The target was the bacterial nitrite reductase small subunit, NirD.

Target sequence: MPKQWEKIANVDELIQGKGKAFTIKGKNIAVFWLEEAYYGIENACYHQGAPIDDGDVKDCIVTCPAHSWKFDLKTGECTRDDSIVMKTYPVKVEAGDVKILI

Starting minibinder sequence: QQQQQQGQAMTARERRLVRVMLKHQRDLQAQHQRRLRRLQQQRQQGGSEEEVERAMRRARKNHRQAMEDMLIMYPDRLVRLFLAAAAAQ

Computed backbone of the complex, before any changes:
Amino acid sequence: MPKQWEKIANVDELIQGKGKAFTIKGKNIAVFWLEEAYYGIENACYHQGAPIDDGDVKDCIVTCPAHSWKFDLKTGECTRDDSIVMKTYPVKVEAGDVKILI
Amino acid sequence: QQQQQQGQAMTARERRLVRVMLKHQRDLQAQHQRRLRRLQQQRQQGGSEEEVERAMRRARKNHRQAMEDMLIMYPDRLVRLFLAAAAAQ
Repeated sequence: MPKQWEKIANVDELIQGKGKAFTIKGKNIAVFWLEEAYYGIENACYHQGAPIDDGDVKDCIVTCPAHSWKFDLKTGECTRDDSIVMKTYPVKVEAGDVKILI
Repeated sequence: QQQQQQGQAMTARERRLVRVMLKHQRDLQAQHQRRLRRLQQQRQQGGSEEEVERAMRRARKNHRQAMEDMLIMYPDRLVRLFLAAAAAQ
């Protein structure tokens, strides 16, 4: 099936500078609100699957809280080894609705 | 007088978002170039030509998709402003 924009939340459920996990179409996705933009990425850390939505973010790099692996939210790349890439998902906010393309 | 012409001048928010988009594009391009360099090095070091060629095609497809994925997050006006800014660089 083609990808579609799916509403997952109201923007009031997001906190500036932080991530929040959502389950949609059987996928667990972390959504981060950073200044004027929104980023979606697989929530399961590549290393051992720990959720990264609670990870600290600096300069669009999220740090997994379990073992401190770091991923660029724009590219999905692990900063330690850029051959490791997590899946990212487009996210936008329209009229207060947080939407993800999935 | 120019300050009263709606729809033509960029707002401060629009300028910030265009800068975000330009940085996003820059990071995606750097990721892509690093991927291509690794594949070219693998070919020069005797790697399977078929595997390298397939990986390069996938890398190009993934890069195009990543750029499209970035652009569809924004309204048409921001995309137009971004494209104009990117072309001027």

Every structure and outcome here was computed, and none came from a binding measurement.

The binder bearing Q31->K was predicted to underperform the starting design by a wide margin. In the binder's first helix, Q31 had hydrogen bonded to target E77 and the backbone of T75, both in loops. Lysine kept the backbone bond but lost the bond to E77 without forming a salt bridge, and binder L28 slipped off T75. The neutral amide apparently fitted here better than a longer, charged side chain.

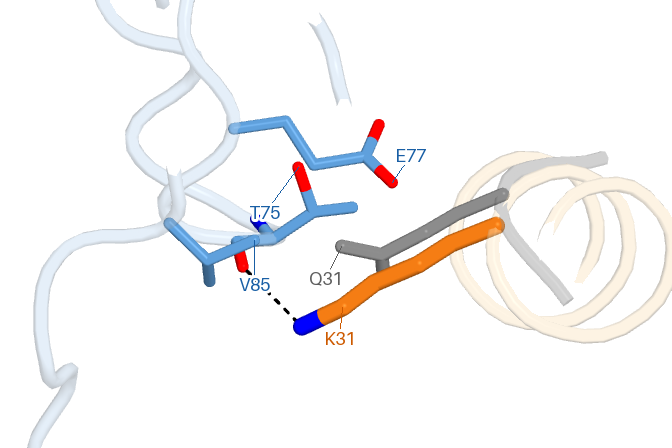
Binder Q31->K beside target T75, E77 and V85, with the old side chain gray, the new one orange and target residues blue. In every panel, a dashed line is a polar contact in that particular model; a bond that most other predictions lack is treated as absent in the text.

Under the L28->Q variant, the modelled interaction was strongly disfavoured. L28, also in the first helix, had rested against target T75, whereas glutamine only grazed K74 and T75. Binder Q31 also lost its bond to the T75 backbone, so the branched, nonpolar leucine may have helped seat this stretch of helix.

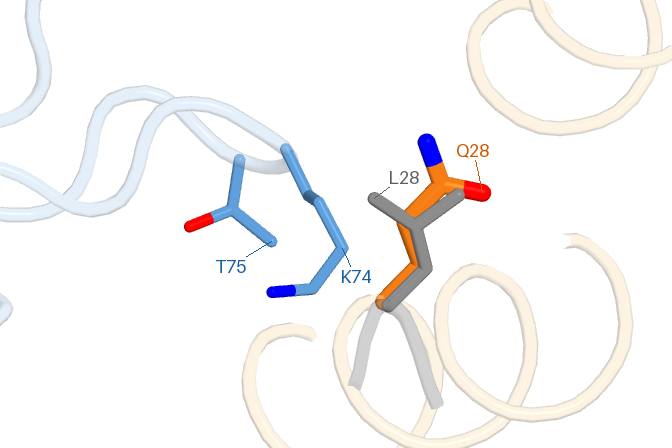
Binder L28->Q with target K74 and T75.

With Y74->I, predicted binding was severely compromised. This binder loop tyrosine had only brushed target A37, and isoleucine made no lasting contact. Elsewhere, binder R16 settled against target E36, while Q31 lost its bond to the T75 backbone. The tyrosine's faint contact did not explain so large a loss.

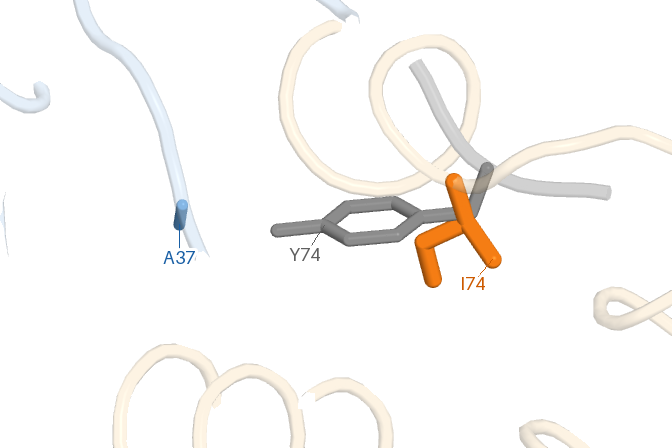
Binder Y74->I with target A37.

Against the current lead, still the starting design, the R38->I variant lost heavily on predicted affinity. R38 in the binder's first helix had formed a salt bridge with target loop residue D82. Isoleucine could offer no such pairing, and the binder could no longer be placed reliably, suggesting that this charge helped anchor it.

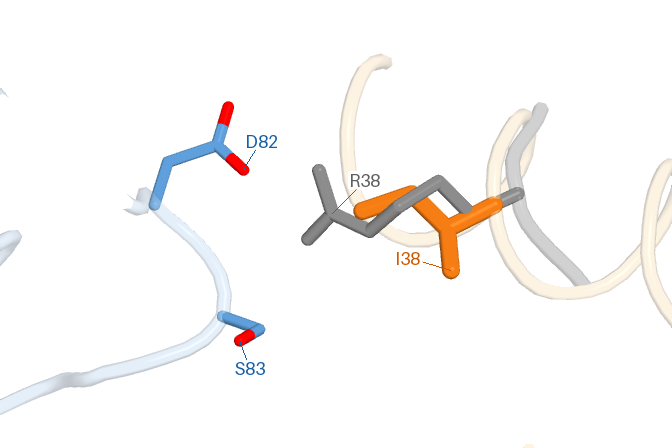
Binder R38->I, overlaid on the earlier design's pose, with target D82 and S83.

R38->K was predicted to be about neutral for binding. Lysine preserved the salt bridge to target D82. Taken with the isoleucine result, this suggested that the position needed a positive charge on a long side chain, which either arginine or lysine could supply. The current lead kept R38.

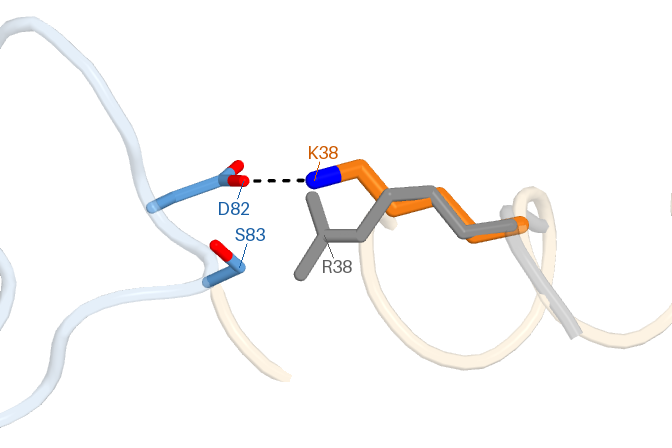
Binder R38->K with target D82 and S83.

As for H24->F, the binder ended up binding far worse in the model. H24, in the first helix, had lain against target K74 and hydrogen bonded to its backbone. Phenylalanine kept the packing but had no ring nitrogen to make the bond, which probably mattered. Binder I72 also left target P90, while R34 gained packing against target D82.

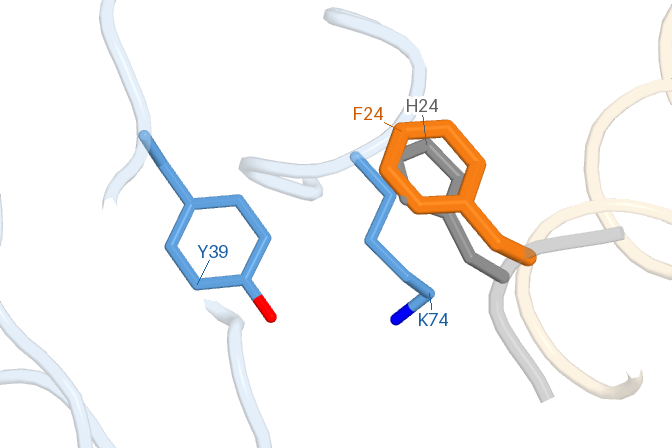
Binder H24->F with target Y39 and K74.

The binder bearing K23->D outperformed the current lead in predicted binding. K23, in the first helix, had held its positive charge close to that of target K74. Aspartate made only glancing contact with K74, so the gain probably came from relieving repulsion, with no salt bridge needed. This variant became the current lead, and subsequent changes were made on it.

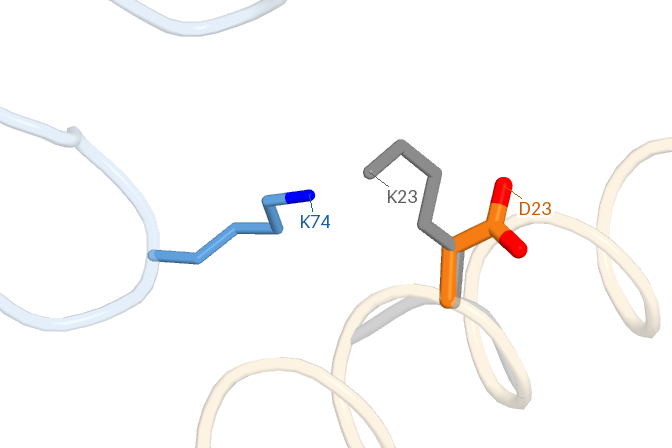
Binder K23->D with target K74.

Under the H24->R variant, the computed interaction was heavily disfavoured. Where histidine had bonded to the backbone of target K74, arginine left the binder without a dependable placement. Arginine can donate hydrogen bonds, but it is longer and would bring positive charge next to K74. Together with phenylalanine, it pointed to a need for a compact polar ring.

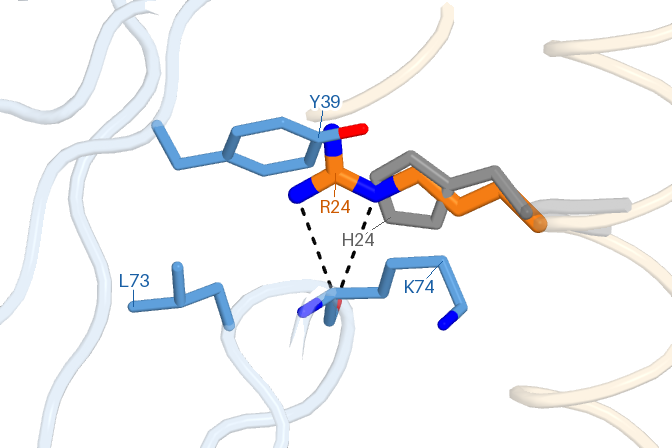
Binder H24->R with target Y39, L73 and K74.

When D27->N was made, predicted binding was badly compromised. D27, in the first helix, had packed against target K74 and formed a salt bridge with it, while sitting near the like charge of target strand residue D72. Asparagine removed that repulsion but only skimmed D72, K74 and T75, and binder R13 lost its packing against target E36. Lost packing at K74 may have contributed, though this variant could not separate it from the lost charge.

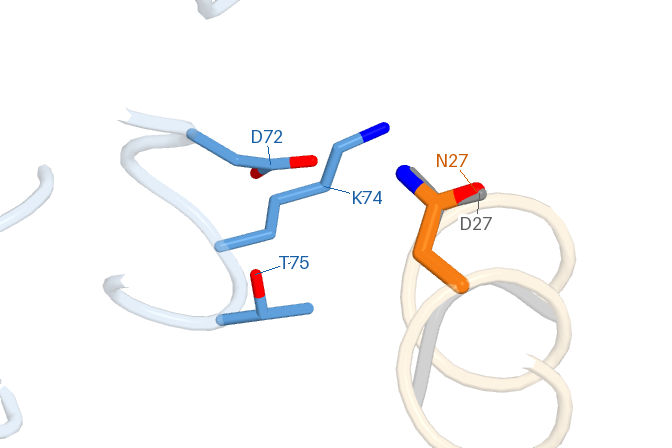
Binder D27->N with target D72, K74 and T75.

Against the current lead, the L28->M variant lost by a long way on predicted affinity. Methionine scarcely reached target T75, and new packing between binder R38 and target D82 did not compensate. Since polar glutamine and nonpolar methionine both fared poorly, leucine's branched shape seemed to matter beyond its hydrophobicity.

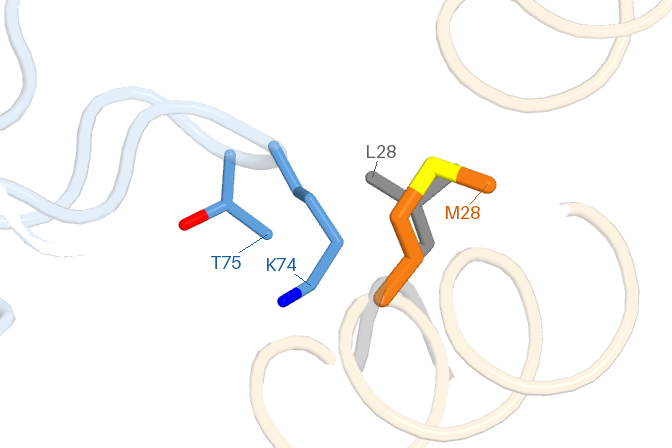
Binder L28->M with target K74 and T75.

R34->N was predicted to be detrimental to binding. From the first helix, R34 had formed salt bridges with target E77 and D82. The short, neutral asparagine retained only a marginal contact with D82, although binder I72 picked up target L101. These acidic loop residues appeared to call for both reach and positive charge.

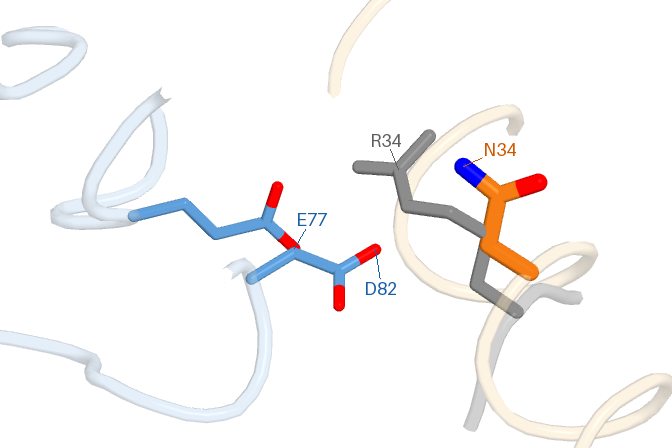
Binder R34->N with target E77 and D82.

As for D69->E, the binder ended up with weaker predicted binding. D69, in the second helix, had sat against target loop residue P90. Glutamate kept that contact and added a salt bridge to target K3, but binder R13 lost its packing against target E36. The new charge pair was not enough to yield an overall gain.

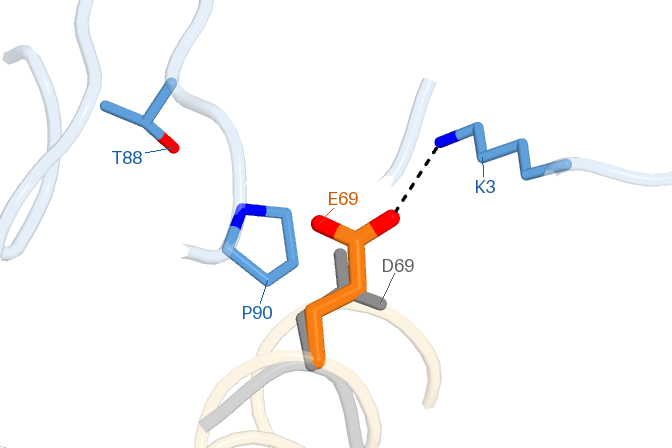
Binder D69->E with target K3, T88 and P90.

The binder bearing D69->Q was predicted to underperform the current lead. Glutamine still lay against target P90, but packing was lost between binder R13 and target E36, and between binder M73 and target V91. Both replacements for D69 were a carbon longer and both disturbed R13, so extra length, whatever the charge, may have shifted the binder.

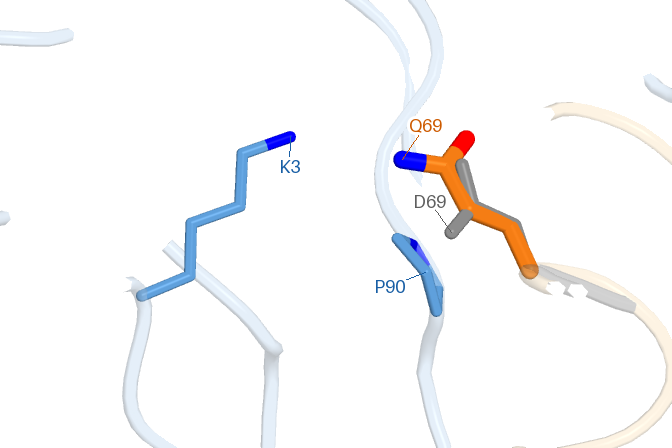
Binder D69->Q with target K3 and P90.

Under the M73->Y variant, the modelled interaction was sharply disfavoured. M73, in the second helix, had nestled against target P90 and strand residue V91. With tyrosine, no reliable bound arrangement emerged. A bulky, rigid ring may not have fitted where the flexible methionine could adapt.

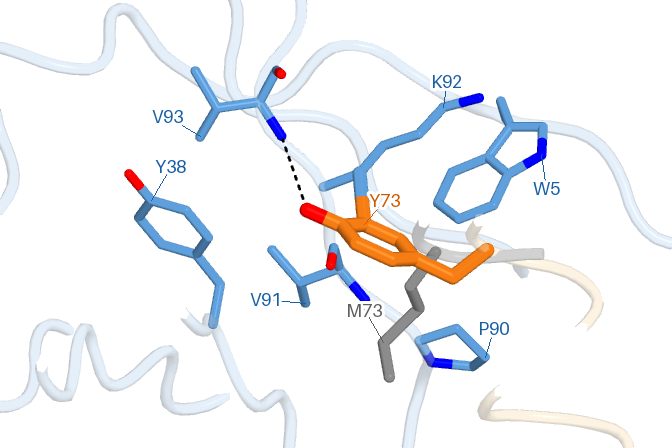
Binder M73->Y with target W5, Y38, P90, V91, K92 and V93.

With D27->A, predicted binding was improved. Alanine gave up the salt bridge to target K74 but stayed packed against that residue, and it removed the negative charge near target D72. The salt bridge was therefore dispensable. Asparagine had also removed the charge but lost the packing, so the benefit probably lay in easing repulsion while keeping a close fit. This variant, carrying D23 and A27, became the current lead.

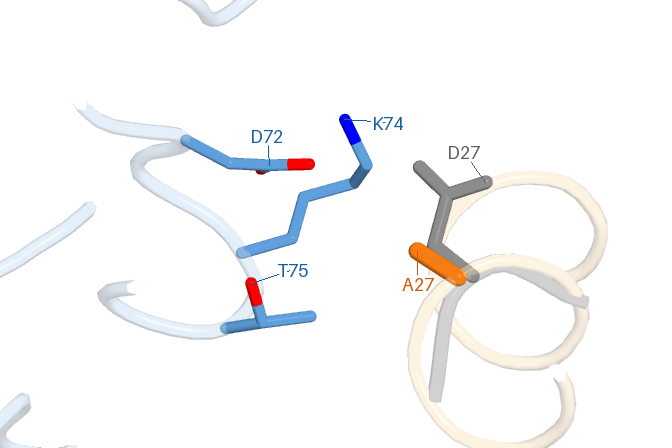
Binder D27->A with target D72, K74 and T75.

Against the current lead, the I72->A variant roughly tied on predicted affinity. I72, in the binder's second helix, had packed against target W5 and P90, while alanine only brushed W5 and K92. Binder M73 lost target V91, but D69 gained a salt bridge to target K3, which may have offset the reduced packing. The change was not carried forward.

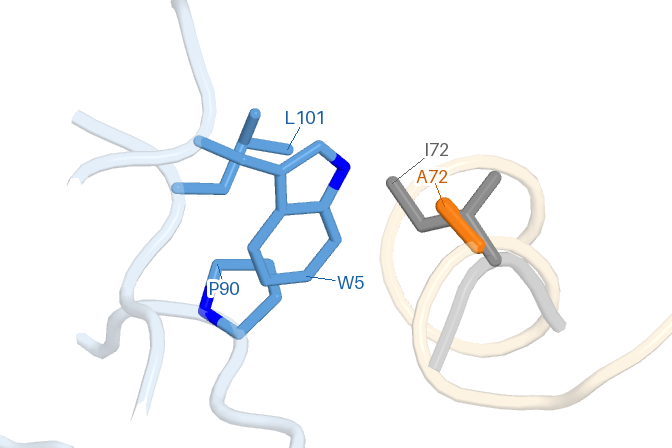
Binder I72->A with target W5, P90 and L101.

The best design overall combined K23->D and D27->A. It was predicted to bind far better than the starting design, with a confidently modelled interface.

Final sequence: QQQQQQGQAMTARERRLVRVMLDHQRALQAQHQRRLRRLQQQRQQGGSEEEVERAMRRARKNHRQAMEDMLIMYPDRLVRLFLAAAAAQ

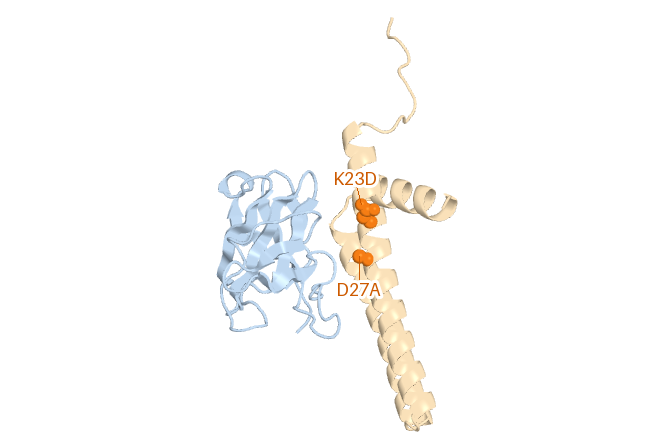
The final complex, with the target pale blue, the binder pale orange and the side chains that differ from the start as orange spheres.

The predictions favoured a binder whose first helix fitted closely against the target's loops. Around target K74, they favoured histidine at binder position 24 for its backbone hydrogen bond, aspartate over lysine at 23, and small, nonpolar alanine at 27. Both gains removed a charge that sat near a like charge on the target. Binder Q31 was preferred for hydrogen bonding to target E77, and long, positive side chains for the acidic E77 and D82: arginine at 34, and arginine or lysine at 38. Binder R13, R16 and L17 met target E36 but were never varied.

Around target P90, the predictions favoured short aspartate at binder position 69 and flexible methionine at 73, while 72 tolerated either isoleucine or alanine. Binder L28 and Y74 were best retained, even though neither made a steady target contact in the final model. The changes to avoid were phenylalanine or arginine at 24, asparagine at 27, lysine at 31, loss of positive charge at 34 or 38, longer side chains at 69, and a bulky ring at 73.